Substitutions in a nanobody against Immunity protein 51

Our target is Immunity protein 51 from Methylobacteriaceae: MAAGPSTDRETYAPFILGRSLLLVDPGLTAKAGIFRRRTGWIGNGYDWQSVATTVLTMRHPDMSGRIAFDSSADMFVARGDPADLIILAGAMRTAYHDDGLLTDVLSRAVLD

Here is the starting nanobody, numbered sequentially along its chain: EVQLVESGGGLVQAGGSLRLSCVASGIDLSSSATAWYRQPPGNERDWVATIYREEEFYADSVKGRFTVSRDNAKNTLYLQMNSLEPEDTATYYCWDTKNKIWGQGTLVTVSS

Predicted structure:
Amino acid sequence: MAAGPSTDRETYAPFILGRSLLLVDPGLTAKAGIFRRRTGWIGNGYDWQSVATTVLTMRHPDMSGRIAFDSSADMFVARGDPADLIILAGAMRTAYHDDGLLTDVLSRAVLD
Amino acid sequence: EVQLVESGGGLVQAGGSLRLSCVASGIDLSSSATAWYRQPPGNERDWVATIYREEEFYADSVKGRFTVSRDNAKNTLYLQMNSLEPEDTATYYCWDTKNKIWGQGTLVTVSS
Repeated sequence: MAAGPSTDRETYAPFILGRSLLLVDPGLTAKAGIFRRRTGWIGNGYDWQSVATTVLTMRHPDMSGRIAFDSSADMFVARGDPADLIILAGAMRTAYHDDGLLTDVLSRAVLD
Repeated sequence: EVQLVESGGGLVQAGGSLRLSCVASGIDLSSSATAWYRQPPGNERDWVATIYREEEFYADSVKGRFTVSRDNAKNTLYLQMNSLEPEDTATYYCWDTKNKIWGQGTLVTVSS
């Protein structure tokens, strides 16, 4: 990974958490290589939303109906209750920093 | 031409305040997630704060001390920095996620 701007000191880096959970560049496209190994994935905000949906189905199915998404090609955006977003942020951070886990999540997302 | 220009940096004693400005030309800040980053001497750029639509996001180290805001009429992003600490010494940069551009930076030095 090329060196660049960083949110590394933040609990959920590179996701940023306020009333919403966001992933934007430069963190958004830094993992595009993992996505592009698969036909139809490019690592944009919609693709990260698919990761989030899959993680919720796998690990937090009771939350999946409570999370709303507002993503675009340029950003991932999730909205929900603060406690739910904290759980999602932790799960998304874990997937972001573990290429094996991210690969596994993406393999399951194709079925949806 | 698309451009971000920061200003307002300077030398300030610990406990003091500064307000930074980032004037945009050629882009509309209100349609993007726009952020402040800072680069301490000899270090990487660290995320400080982001504003997207009406929502503000802050790094843990600056919560309660810094406020990000935007004046759409002036197409200007602001960072109000209060209770400054020596650890806040850095070059502060404006970043626009939509156009993927940086400003040139403005130096803030906080003396003890």

Every structure and binding effect you will see is a computed prediction, not a measurement.

We begin with Y52W/E55Q/F57W, and the predicted verdict is strongly detrimental. All three substitutions lie in the nanobody's CDR2. Originally, Tyr52 rests against target Leu22 and Met75, Glu55 hydrogen-bonds to target Arg19 and Ser20 and pairs with Arg79, and Phe57 covers target Ile16, Leu17, Gly18, Ser20 and Leu22. The mutant has no reliable placement, so crowding and lost charge are only possible explanations.

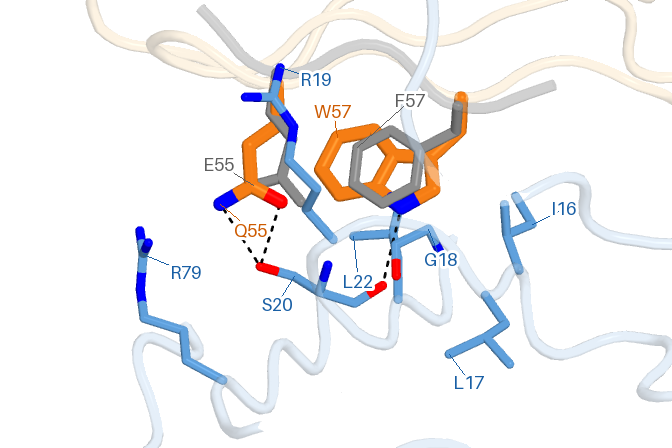
F57W and E55Q near target Ile16, Arg19 and Arg79, with old side chains gray, new ones orange and target residues blue. Each close-up shows one of several predicted models, with close polar atoms joined by dashes; a bond that most other predictions lack is treated as absent in the text.

Here's the story with F57L/A59P/T97V: it is predicted to bind far worse than the start. Leucine removes the broad ring at 57, proline constrains the backbone where Ala59 grazes target Glu10, and valine removes the hydroxyl of CDR3's Thr97, beside target Val24. With no dependable complex, we cannot separate these effects.

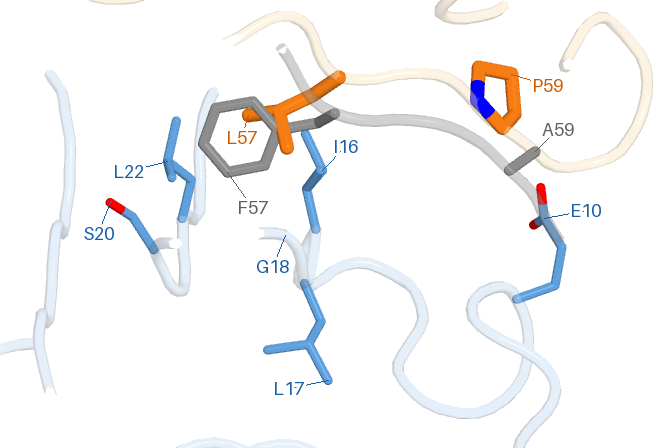
F57L and A59P with target Glu10, Ile16 and Leu22.

The Y52Q/E55Q/K100L mutant is classed as sharply reducing predicted affinity, and its position on the target is uncertain. It gives up the ring facing target Leu22 and Met75, along with the charges behind two salt bridges: Glu55 to target Arg79, and CDR3's Lys100 to target Asp25.

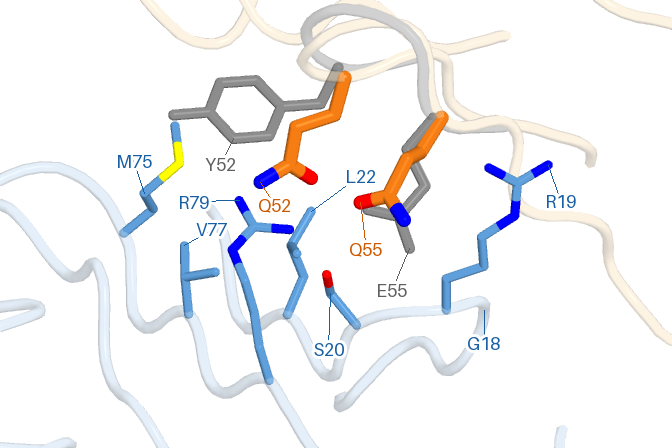
Y52Q and E55Q laid onto the earlier pose, near target Leu22, Met75 and Arg79.

With T97N, modelled recognition of the target is better. Like threonine, asparagine touches target Val24, but it adds hydrogen bonds to the backbone of target Asp25 and Asp74. Its amide reaches farther than a hydroxyl, which probably explains the gain. This becomes the best design so far, and we build on it.

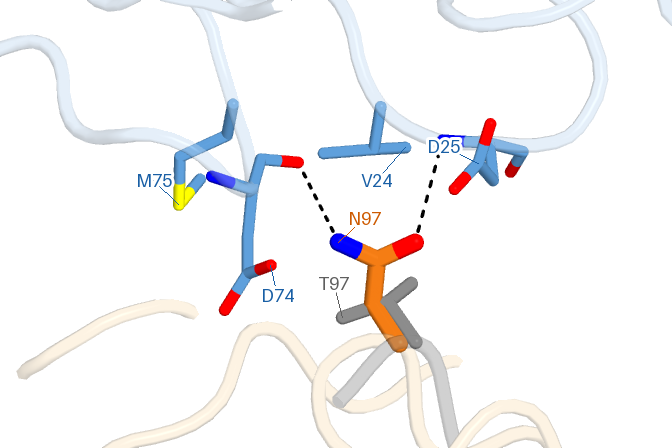
T97N among target Val24, Asp25, Asp74 and Met75.

For T50I/E55D/F57Y, the computed verdict is heavily unfavorable. Thr50 in CDR2 and Phe57 both contact target Ile16, and both grow here. Aspartate keeps the charge at 55 but may be too short to reach target Arg19 and Ser20. No trustworthy arrangement emerges to test that idea.

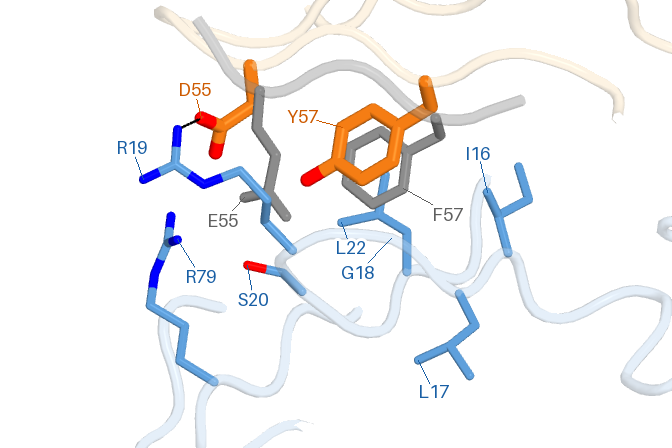
F57Y and E55D near target Ile16, Arg19 and Ser20.

What about Y52F/E55Q/N97V? It is expected to bind much worse, and its docking is unresolved. Valine cannot make Asn97's side-chain hydrogen bonds to the target backbone, while position 55 loses its charge and position 52 its hydroxyl.

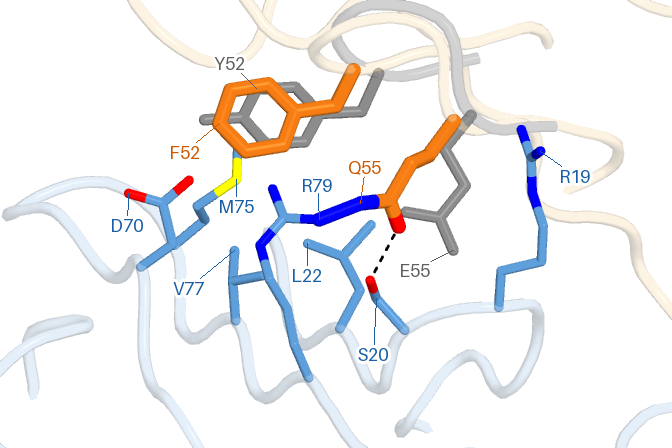
E55Q and Y52F near target Arg19, Ser20, Leu22 and Met75.

Y52F alone falls in the neutral class for predicted affinity. Phenylalanine meets target Leu22 and Met75 just as tyrosine does, so the hydroxyl seems dispensable. That points to the other two substitutions, or the combination, for the previous loss. We keep Tyr52 for now.

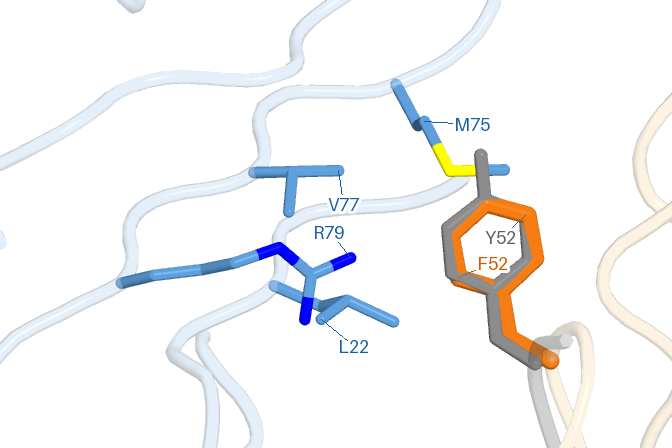
Y52F beside target Leu22, Met75 and Val77.

In Y52W/E55W/K100H, predicted recognition is far poorer. Two bulky indoles enter CDR2, one replacing the glutamate that bonds to target Arg19 and Ser20. Histidine, mostly uncharged, is also a poor substitute for Lys100 opposite target Asp25. The complex is too uncertain to say which matters most.

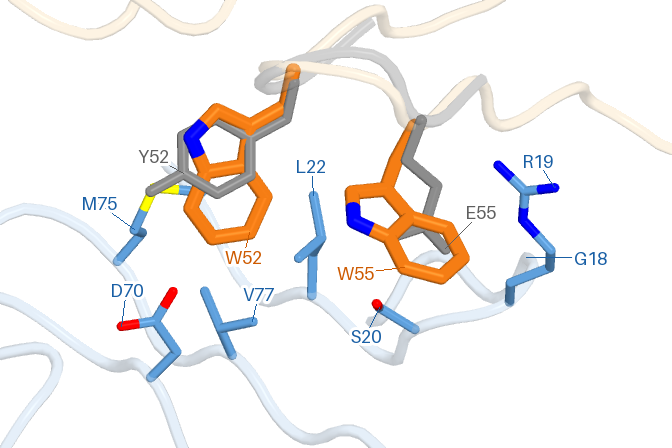
E55W and Y52W laid onto the earlier pose, near target Arg19, Ser20 and Leu22.

The computed verdict on R53K is that it makes little difference. Lysine preserves this CDR2 position's salt bridge to target Asp70, so either positive side chain apparently serves. It also sits near the like-charged target Arg79, and the nanobody's Thr50 loses touch with target Ile16. Arg53 stays.

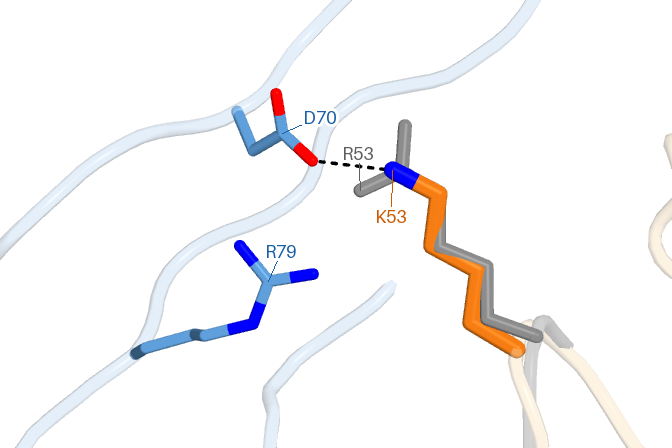
R53K with target Asp70 and Arg79.

Here's how Y52F/Y58S/W95M turns out: it is predicted to bind better. Phe52 now touches target Val77 as well as Leu22 and Met75, a greasy patch that suits a plain ring. Met95 in CDR3 lies against target Asp25 as tryptophan did, and position 58 in CDR2 has no lasting target contact either way. Since Y52F alone was neutral, the contacts do not settle where the gain comes from. All three carry forward in the best design so far.

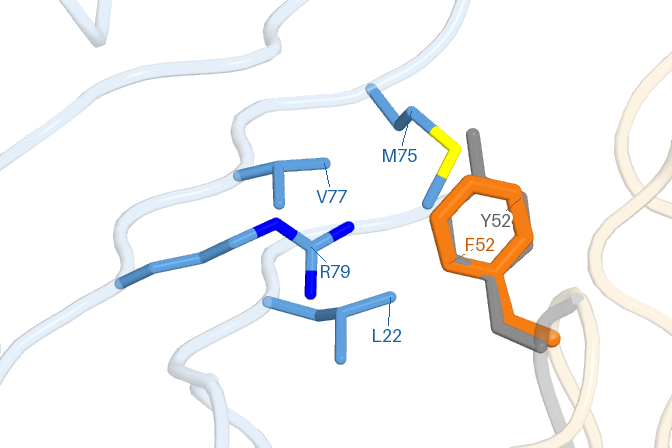
Y52F with target Leu22, Met75, Val77 and Arg79.

We class F52M/E55V/K100F as greatly lowering predicted affinity. A flexible chain replaces the ring on that greasy patch, and hydrophobic residues replace the partners of target Arg79 and Asp25. Leaving those charges unpaired could be costly, though no credible binding mode is available to check.

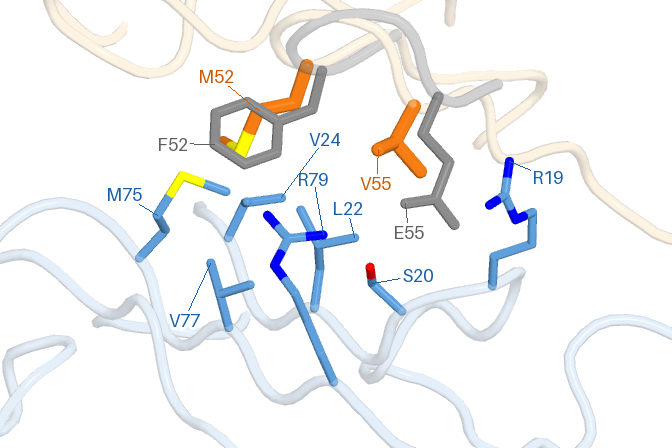
F52M and E55V laid onto the earlier pose, near target Leu22, Met75 and Arg79.

With R53E, modelled recognition is poorer. The salt bridge to target Asp70 goes, residue 53 makes a backbone hydrogen bond with target Arg19, and the nanobody shifts. Its Tyr37, Trp47 and Thr50 gain contacts, but Phe52 leaves target Leu22 and Met75, and Glu55 loses its bond to the target's Ser20 backbone. In this setting, the losses seem to outweigh the gains.

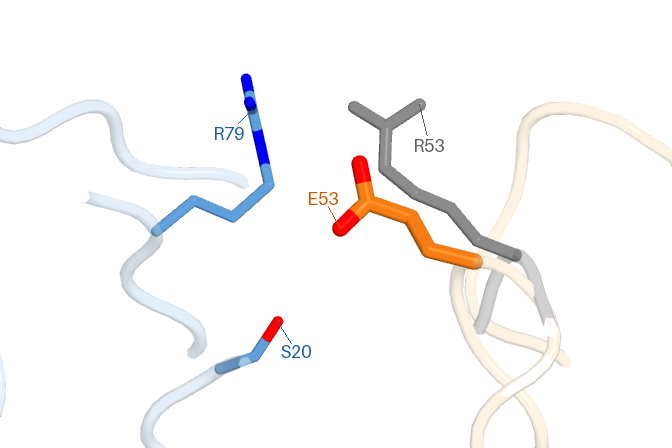
R53E near target Ser20 and Arg79, with the old binder laid onto the new pose.

For A33P/F57L/K100P, the prediction is severely detrimental, with no well-defined complex. Prolines may distort CDR1, where Ala33 touches target Met75, and CDR3, where Lys100 pairs with target Asp25. Leucine also offers less surface than Phe57 to the target loop around Ile16.

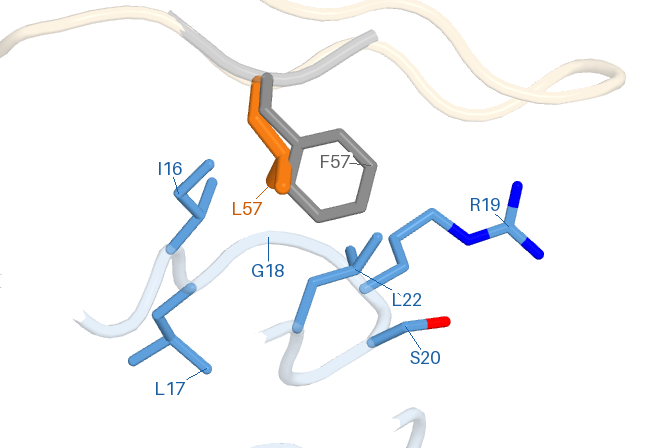
F57L laid onto the earlier pose, beside target Ile16, Leu17 and Leu22.

As for E55G/F57L/K98R, it is expected to bind far worse. K98R conserves the charge of a CDR3 residue that only brushes target Asp74. The other two strip away the carboxylate and ring that hold the target's Ile16 to Ser20 loop. They seem likelier causes, but the mutant cannot be placed with any certainty.

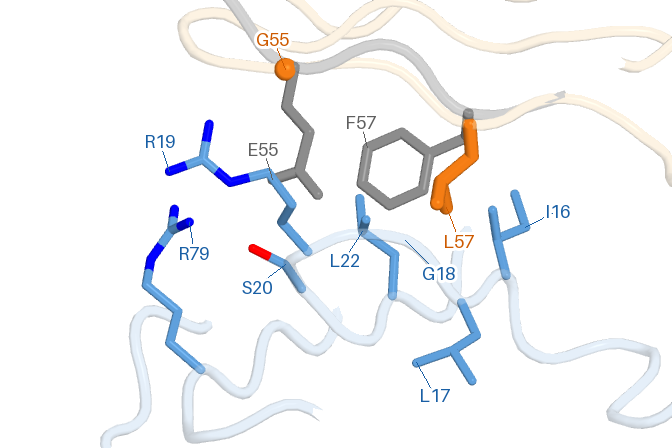
F57L and E55G laid onto the earlier pose, near target Ile16, Arg19 and Ser20.

The A33F/E55R/F57W mutant is classed as strongly weakening predicted affinity. Arginine puts a positive charge where Glu55 paired with target Arg79, and larger side chains arrive beside target Met75 and Ile16. Repulsion and crowding are both plausible, with no firm geometry to decide between them.

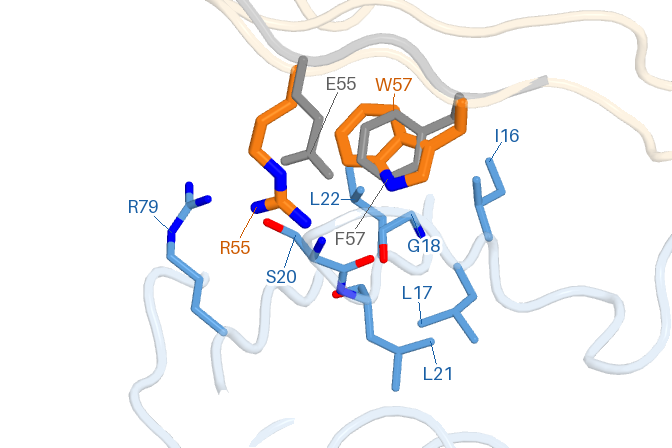
E55R and F57W laid onto the earlier pose, near target Ile16, Ser20 and Arg79.

In S32G/R53E/F57Y, predicted recognition is better. Tyr57 keeps the ring contacts with target Ile16, Leu17, Gly18 and Leu22 and adds a hydrogen bond to the target's Ser20 backbone. Glu53 now pairs with target Arg79, despite lying near target Asp70. Position 32 in CDR1 makes no persistent contact before or after. The nanobody shifts, bringing framework Tyr37 against target Asp25 and Pro26 and costing Glu55 its hydrogen bonds.

Notice that R53E lost ground alone, and F57Y appeared in a much poorer mutant. Their effects evidently depend on context, so no single substitution gets the credit. We carry all three into the best design so far.

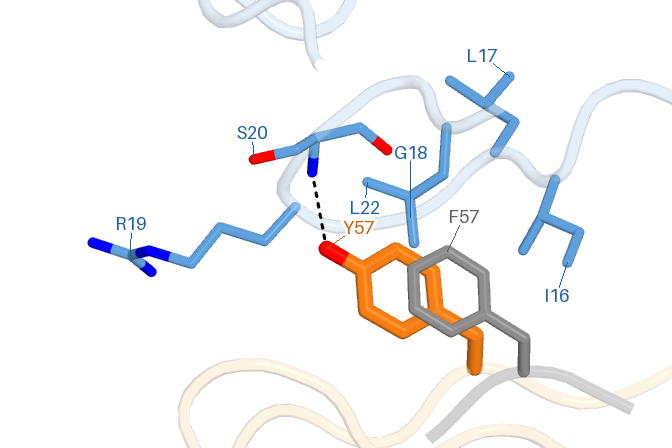
F57Y alongside target Ile16, Leu17, Gly18, Ser20 and Leu22.

The computed verdict on E55Q/Y57F/N97V is strongly detrimental, and the binding mode is unclear. Glu55 by now merely leans on target Arg19, but the other two substitutions remove groups that hydrogen-bond to the target backbone at Ser20, Asp25 and Asp74. Losing those anchors may contribute.

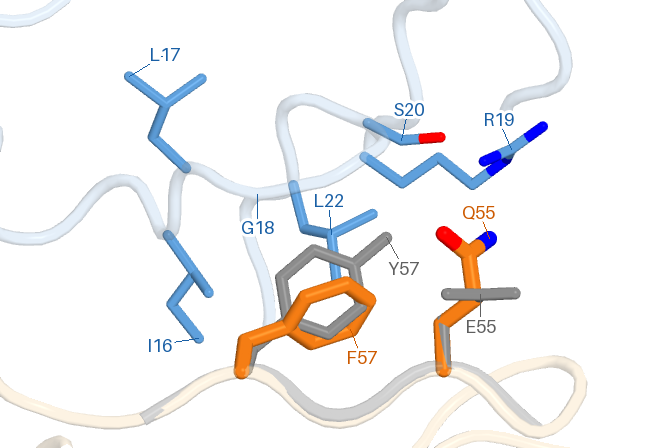
Y57F and E55Q laid onto the earlier pose, near target Ile16, Arg19 and Ser20.

The best design overall is therefore S32G/Y52F/R53E/F57Y/Y58S/W95M/T97N. It is predicted to bind far better than the start, through a confidently modelled interface.

Here is its sequence: EVQLVESGGGLVQAGGSLRLSCVASGIDLSSGATAWYRQPPGNERDWVATIFEEEEYSADSVKGRFTVSRDNAKNTLYLQMNSLEPEDTATYYCMDNKNKIWGQGTLVTVSS

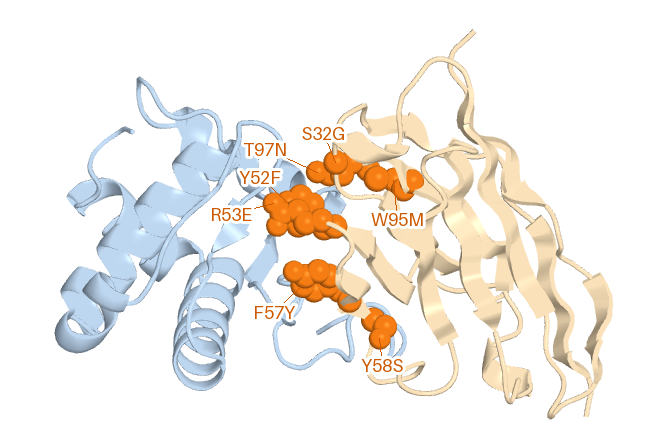
The final complex, target pale blue and nanobody pale orange, with side chains that differ from the start as orange spheres.

So what does this target want? The predictions favor two aromatic rings in CDR2: phenylalanine at 52 against target Leu22, Met75 and Val77, and tyrosine at 57 along the target's Ile16 to Ser20 loop. In CDR3 they favor asparagine at 97, bonding to the target backbone at Asp25 and Asp74, the only substitution to help on its own. Beside it, Met95 contacts target Asp25 and Lys100 forms a salt bridge with it.

The framework takes part too, with Tyr37 at target Asp25 and Pro26, Asp46 paired with target Arg9, and Trp47 against target Glu10 and Ile16. Position 53 can pair a positive charge with target Asp70 or a negative one with target Arg79, but glutamate is favored only alongside S32G and F57Y.

The predictions argue against replacing Glu55 or Lys100, putting valine at 97, or swapping the rings at 52 and 57 for tryptophan or non-aromatic residues. Those changes only ever appear in combinations, so treat them as cautions rather than individually established penalties.